Side-chain changes in an antibody Fv designed against a bacterial 4Fe-4S dicluster domain-containing protein

Target sequence: MKHIIVKPESCTGCRLCQLTCSAQNFRLNTHKSARVGIVPRFPEGYFEVHLCNQCGVCQSACLVEAILVDANGAYVIDDSKCIDCGACVDSCPQKAIFRSPASPHPYMCNLCGACVPNCAAQALSWEEER

Starting Fv: VH: QVQLQQSGAELVRPGTSVKISCKASGYTSDYYLIGWVKQRPGHGLEWIGDIYLPSSKTNYNEKFKGKATLTADTSSSTAYMQLSSLTSEDSAVYFCATRRSRASYWGQGTTLTVSS VL: DIQMTQSSSSFSVSLGDRTTITCKASEDIYNVLAWFQQKPGNAPRLLISGASRLQTGVPSRFSGSGSGKDYTLSITSLQTEDVATYYCQQHFNHRWTFGGGTKLEIK

In silico complex, binder last:
């Protein structure tokens, strides 16, 4: 039920969240396979943070019902069902479904949380419980 | 490339049934969705339903429930559409189709003529 | 069901001109929209998926745009082989619906 909160105005563009995510999820030392996107916007000089917010639009776009919700509330693509049609990538309002050589199919945030303690600017945090 | 080959044209009498096949060949995975589309002259394209292979799970346009029955044979990569209780309104070209990220594959169409 | 409306049923356009075809959804479809080209006697051909993603083998003079409920197919520098009927199609919530089609003719 916990969600990761994004405060993009706090992001400095350091990409440590991307490096941590790639290491945790793919055992790769690169920002390019991460489940979070950091996009610089010029000339404005800010960063967009593209992270799944569990809205479920991708599940509705999927032609083959390959997108499931796991025990953590994360949307997960079942690689055994995916036909690589791209509908989920195209439909995501957060632009937070990614492709890379690390996976034959698209992927998005799995709510592992590895990025949160590594964001010194606190642009990423867990939802506060009261 | 994936190719979809449909069965040939049918001329049938009202009140009978017909079964149209759609065989997938070429580069395919074990998992794909076959959709069925009706086209009458002057009426555009109308979605009938789809079937997911290998589970044979179906999804129908409500208008075609009771008219169309979708089945599949996963071992031969063939989808089938049966149309029942045929009337002149069922005379049309019927297409099967599937889609990949950067490509669309359509069968050549099957012309069904229902006449007395 | 989500209705897809193509307001123009036909256009007459000169060779080499730019033209646009519009499609309106009855509710937000989150870019789950495709454009098809169909010539008489042939199956439809997918041109654009995801509202703007050009398909393999489709000339770059075709482009798609839009979001929400409003979508556009553009053809720059119209060629004789572009004379066809064009359909939009959505599949949001696993319910496929087509627009009524727009026939493109040469003046």
């Amino acid at each position: 039920m916990k969600h990761i909160i994004v405060k993009p105005e706090s992001c400095t563009g350091c990409r440590l969240c991307q490096l941590t995510c790639s290491a945790q999820n793919f055992r790769l030392n690169t920002h390019k396979s991460a489940r979070v996107g950091i996009v610089p916007r010029f000339p404005e000089g800010y960063f967009e943070v593209h992270l799944c917010n569990q809205c479920g639009v991708c599940q509705s776009a999927c032609l083959v019902e390959a997108i499931l919700v796991d025990a953590n509330g994360a949307y997960v693509i079942d690689d055994s069902k995916c036909i690589d049609c791209g509908a989920c990538v195209d439909s995501c309002p957060q632009k937070a479904i990614f492709r890379s050589p690390a996976s034959p199919h698209p992927y998005m945030c799995n709510l592992c949380g590895a990025c949160v303690p590594n964001c010194a600017a606190q642009a990423l945090s867990w939802e506060e419980e009261r | 490339q994936v190719q979809l080959q449909q069965s040939g044209a049918e001329l049938v009498r009202p009140g009978t049934s017909v079964k149209i096949s759609c065989k997938a060949s070429g580069y395919t995975s074990d998992y794909y969705l076959i959709g069925w589309v009706k086209q009458r002259p002057g009426h555009g394209l109308e979605w009938i339903g789809d079937i997911y292979l290998p589970s044979s799970k179906t999804n129908y346009n409500e208008k075609f429930k009771g008219k169309a029955t979708l089945t599949a044979d996963t071992s031969s990569s063939t989808a089938y559409m049966q149309l029942s209780s045929l009337t002149s309104e069922d005379s049309a070209v019927y297409f099967c189709a599937t889609r990949r990220s950067r490509a669309s594959y359509w069968g050549q169409g099957t012309t069904l003529t229902v006449s007395s | 069901d989500i209705q897809m409306t193509q307001s123009s049923s036909s256009f007459s356009v000169s060779l080499g001109d730019r033209t646009t075809i519009t499609c309106k959804a009855s509710e937000d479809i989150y870019n789950v929209l495709a454009w098809f080209q169909q010539k008489p006697g042939n199956a439809p051909r997918l041109l654009i998926s995801g509202a703007s993603r050009l398909q393999t083998g489709v000339p770059s003079r075709f482009s798609g745009s839009g979001s929400g409920k409003d979508y556009t197919l553009s053809i720059t520098s119209l060629q004789t082989e572009d004379v066809a009927t064009y359909y939009c199609q959505q599949h949001f919530n696993h319910r496929w619906t087509f627009g009524g089609g727009t026939k493109l003719e040469i003046k």

The site comprised target residues V57, Q59–E65, D79–A87, D90, S91, P93 and R99. Largely loops, with some helix, it offered nonpolar side chains, acidic groups and exposed backbone. Binder residues are marked HC (heavy chain) or LC (light chain) and numbered sequentially along each chain. All structures were predicted, and differences in binding were computed from them rather than measured.

Mutant 1. HC R100->Y replaced a CDR-H3 arginine that hydrogen-bonded to the backbone of target I83. Following this change, the Fv was predicted to bind more strongly than the starting design, and it became the running best. The tyrosine lay against I83, while the backbone hydrogen bond from HC S101 moved from target D84 to I83. Nonpolar packing probably outweighed a new approach between the like charges of HC R102 and target R99.

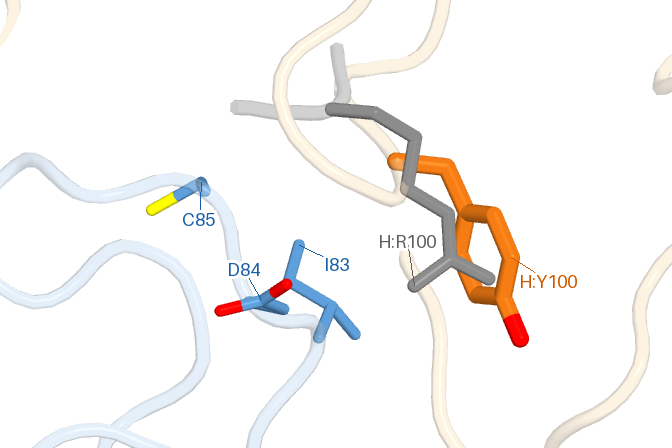
HC R100->Y beside target I83, D84 and C85, with the old side chain gray, the new one orange and target residues blue. In every panel, a dashed line is a polar contact in that particular model; the discussion ignores those that don't recur across predictions.

Mutant 2. LC G50->Y put a ring on a CDR-L2 glycine that only grazed target D90. With it installed, the Fv was modelled as a far inferior binder, and glycine was retained. No reliable binding pose emerged, so contacts could not explain the loss; there may have been no room for tyrosine.

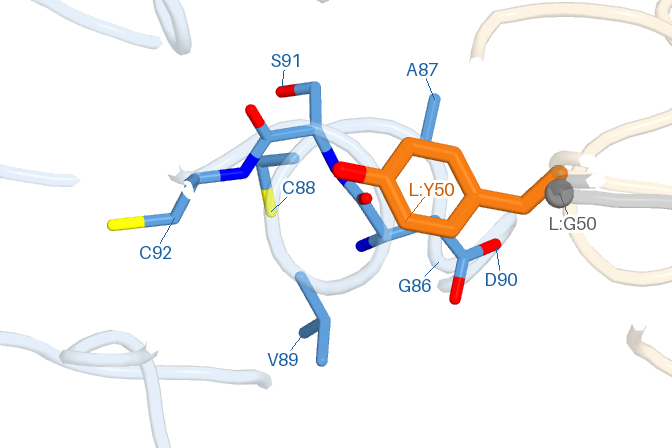
LC G50->Y, laid onto the earlier design's pose, beside target G86–C92.

Mutant 3. HC Y31->L was combined with LC H94->R. The tyrosine had rested on target S80 and K81, while the histidine touched target S60 and hydrogen-bonded to the C62 backbone. Following these changes, the complex showed improved predicted binding, and both were carried forward. The arginine lay along target L63 and E65, forming a salt bridge with E65, whereas the leucine only skimmed target D79–I83. HC L33 gained packing against target V64 and HC Y52 a hydrogen bond to the target K81 backbone, although HC Y100 lost its packing against target I83. The charge pair plausibly helped, but the two contributions could not be separated here.

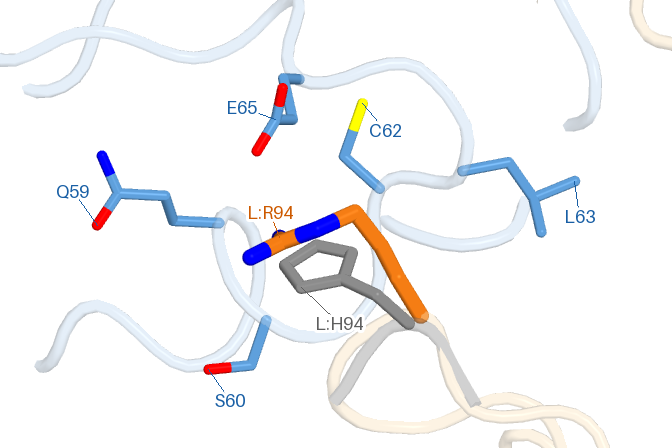
LC H94->R beside target Q59, S60, C62, L63 and E65.

Mutant 4. HC L31->I and HC L33->M altered two CDR-H1 leucines, the first lightly touching target D79–I83 and the second seated on target L63 and V64. The Fv was predicted to bind much more weakly, and both leucines stayed. The mutant could not be placed with confidence, leaving the cause unresolved. Either branching near the backbone or the longer methionine might have disturbed the loop's fit.

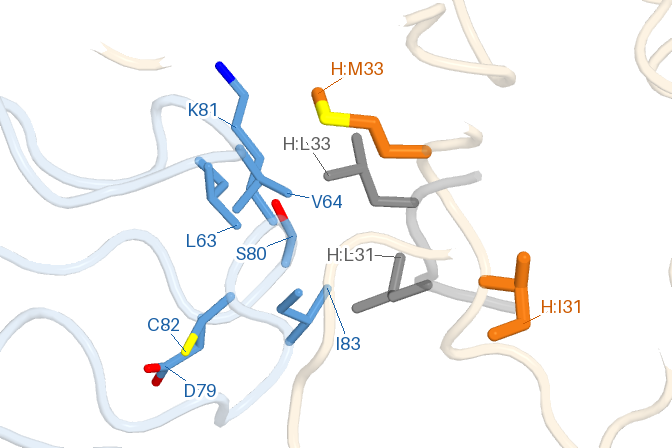
HC L31->I and HC L33->M beside target L63, V64 and D79–I83.

Mutant 5. LC R94->G removed the side chain that contacted target L63 and paired with E65. With glycine installed, the Fv was expected to be an inferior binder, so arginine was kept. Only glancing contacts with target S60 and L63 remained at this position. LC R53 and LC H91 also lost hydrogen bonds to the target backbone, and LC F92 replaced LC V32 against target A61. This supported a role for the arginine, although glycine may also have loosened CDR-L3.

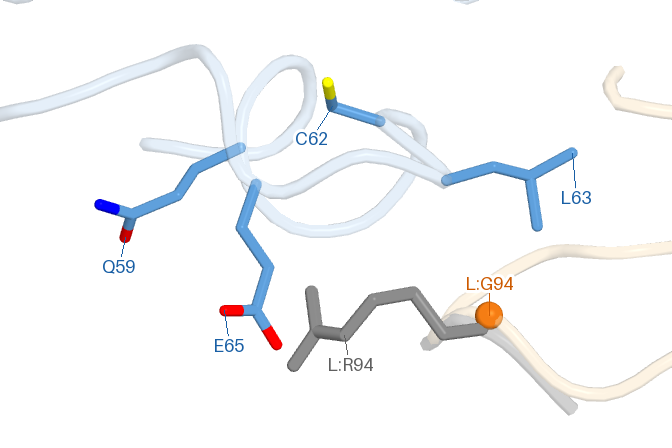
LC R94->G beside target Q59, C62, L63 and E65.

Mutant 6. HC R99->Y exchanged a CDR-H3 arginine that leaned on target L63. Following the change, the complex showed improved computed binding and became the running best. Tyrosine kept the L63 contact, and HC S101 and HC R102 gained main-chain hydrogen bonds with target D84, while LC R53 lost its bond to the target C85 backbone. An uncharged residue probably suited the leucine surface better.

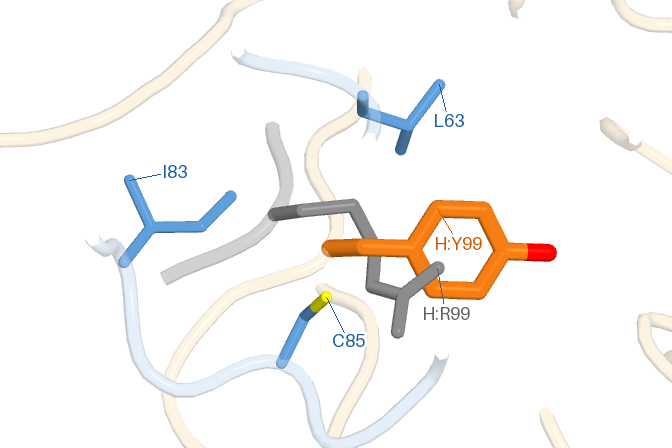
HC R99->Y beside target L63, I83 and C85.

Mutant 7. HC Y99->V put a small branched side chain in place of the ring on target L63. The Fv was predicted to bind about as strongly as before, and tyrosine remained. Valine reached target I83 and C85 as well as L63. The earlier gain therefore seemed to reflect uncharged packing more than any need for a ring.

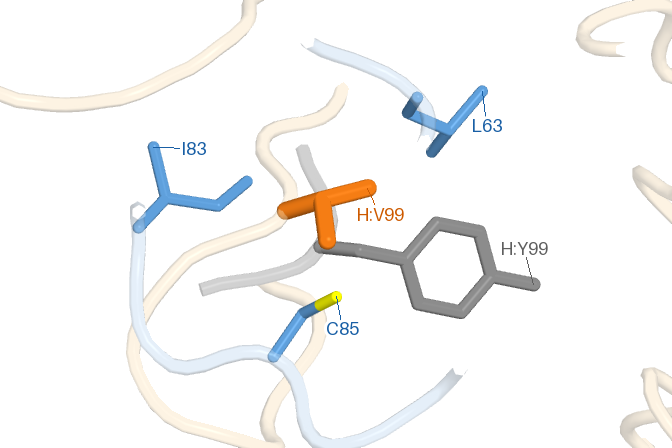
HC Y99->V beside target L63, I83 and C85.

Mutant 8. LC H91->F replaced a CDR-L3 histidine that also bordered target L63. With phenylalanine installed, the Fv was modelled as a roughly equivalent binder, and the change was not kept. The new ring touched target L63 and A87, HC L31 met target K81, and HC R102 formed a salt bridge with target D84. Either ring apparently fitted, and it was unclear why the added contacts brought no benefit.

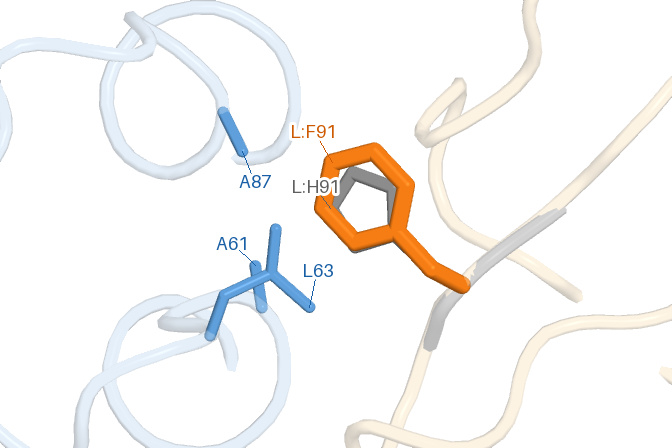
LC H91->F beside target A61, L63 and A87.

Mutant 9. HC K57->R and LC F92->P changed a lysine salt-bridged to target E65 and a phenylalanine lying on target S60. Following them, the complex showed severely impaired predicted binding, and neither was adopted. Arginine preserved the salt bridge and added a hydrogen bond to the target V64 backbone. Proline scarcely reached S60, and neighbouring LC N93 lost a hydrogen bond to that serine. Proline, which removes the aromatic surface and constrains the backbone, was the likelier cause, though it was not tested alone.

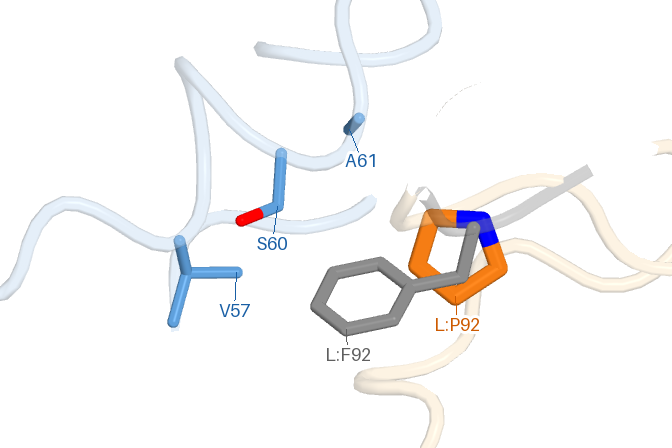
LC F92->P beside target V57, S60 and A61.

Mutant 10. LC Y30->G removed a CDR-L1 ring that rested against target V57 and P93. The Fv was predicted to bind far more weakly, and the running best stood. Glycine merely brushed target V57 and S91, and LC N93 lost its hydrogen bonds to target S60. The ring probably covered a nonpolar patch and helped to position the light chain.

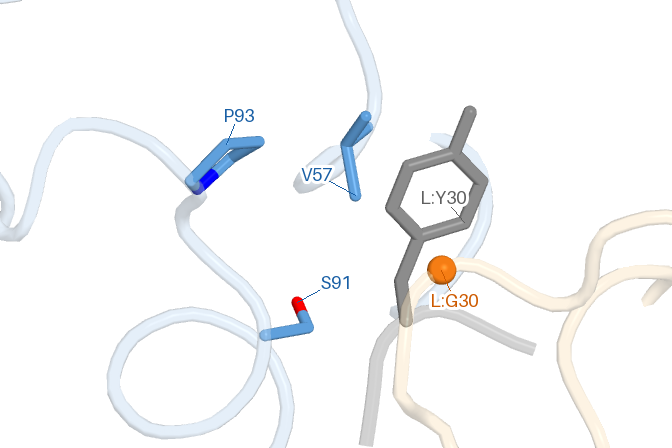
LC Y30->G beside target V57, S91 and P93.

Mutant 11. HC S101->N was paired with LC V32->N. The serine had made main-chain hydrogen bonds with target I83 and D84, and the valine had sat against target A61. With both asparagines installed, the Fv was computed to be an inferior binder and was set aside. HC N101 kept only the D84 bond, and LC N32 made marginal contact with target A61, A87 and S91. Reduced backbone pairing, lost nonpolar packing or both could have been responsible.

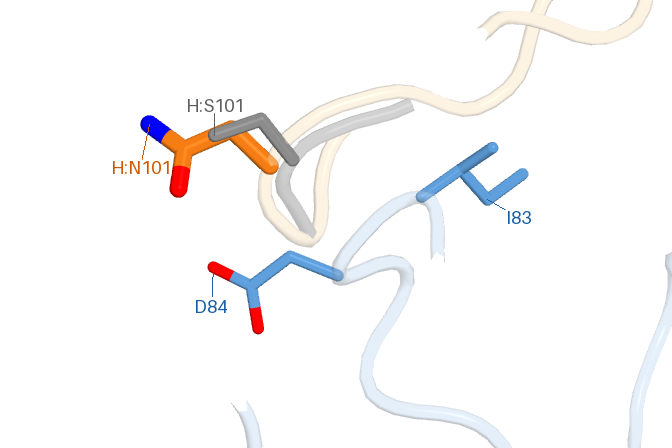
HC S101->N beside target I83 and D84.

Mutant 12. LC Y30->E substituted an acid for the ring spanning target V57 and P93. Following this change, the complex showed greatly impaired modelled binding, and tyrosine was retained. Glutamate still packed against V57 but not P93, and new contacts from LC S49 and LC R53 to target D90 did not compensate. Together with the glycine mutant, this suggested that the patch needed a broad, uncharged surface.

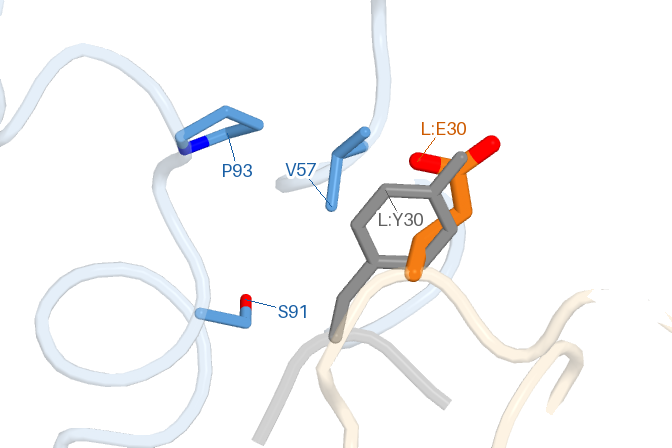
LC Y30->E beside target V57, S91 and P93.

Mutant 13. LC N93->Y replaced an asparagine joined to target S60 by main-chain and side-chain hydrogen bonding. The Fv was expected to bind about as strongly as before, so asparagine stayed. Tyrosine preserved the main-chain bond and traded the other for packing against S60, suggesting that the side chain's identity mattered little here.

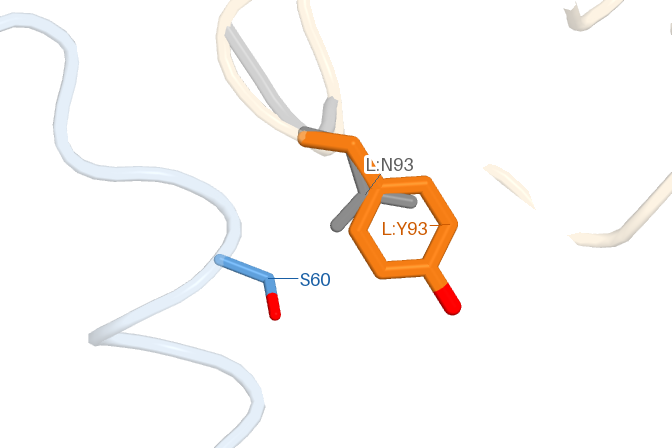
LC N93->Y beside target S60.

Mutant 14. HC L31->F and LC W96->E altered a leucine resting on target S80 and a tryptophan at the edge of target L63. With these installed, the Fv was predicted to be an inferior binder, and neither was carried forward. Phenylalanine kept the S80 contact, glutamate found no consistent partner on the target, and HC S101 lost its backbone bond with target D84. Removing a large ring near the junction of HC and LC may have unsettled the loops, but neither change was isolated.

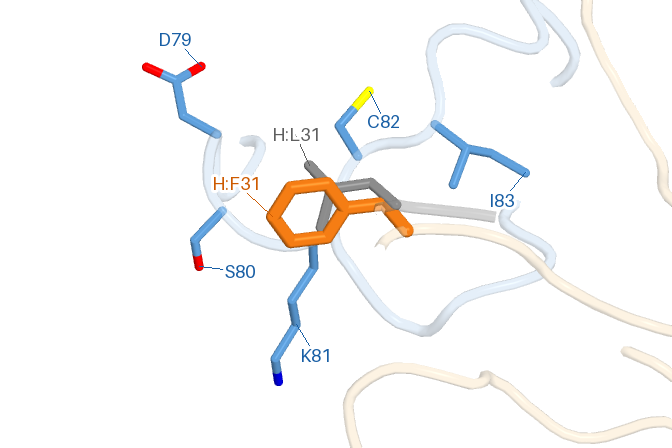
HC L31->F beside target D79–I83.

The overall best was mutant 6, carrying HC Y31->L, HC R99->Y, HC R100->Y and LC H94->R. Its interface was modelled with confidence, and its predicted binding was far better than that of the starting design.

Final Fv: VH: QVQLQQSGAELVRPGTSVKISCKASGYTSDLYLIGWVKQRPGHGLEWIGDIYLPSSKTNYNEKFKGKATLTADTSSSTAYMQLSSLTSEDSAVYFCATYYSRASYWGQGTTLTVSS VL: DIQMTQSSSSFSVSLGDRTTITCKASEDIYNVLAWFQQKPGNAPRLLISGASRLQTGVPSRFSGSGSGKDYTLSITSLQTEDVATYYCQQHFNRRWTFGGGTKLEIK

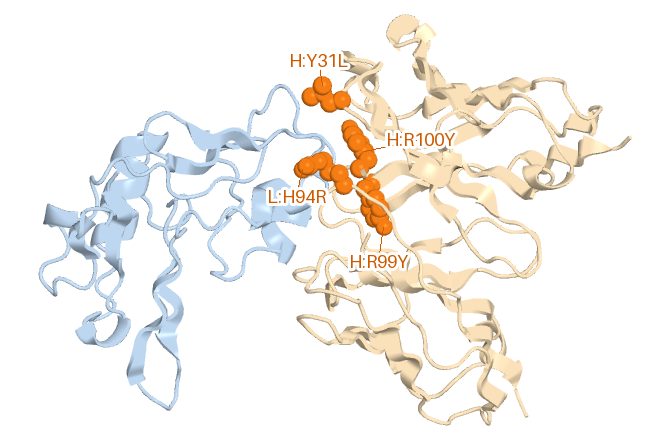
The final complex, with the target pale blue, the binder pale orange and side chains differing from the start as orange spheres.

Overall, the predictions favored uncharged packing around target L63, V64 and I83: tyrosine or valine at HC 99, tyrosine over arginine at HC 100, and histidine or phenylalanine at LC 91. They also favored tyrosine at LC 30 over target V57 and P93, and arginine at LC 94 joining HC K57 at target E65. The best design paired the backbone of HC S101 and HC R102 with the target I83–D84 segment, and that of LC 93, where asparagine or tyrosine served, with target S60. The predictions disfavored glycine or glutamate at LC 30, glycine at LC 94 and a bulky tyrosine at LC 50. Less certainly, because the evidence came from paired changes, they favored keeping the leucines at HC 31 and 33 and the nonpolar LC V32, LC F92 and LC W96.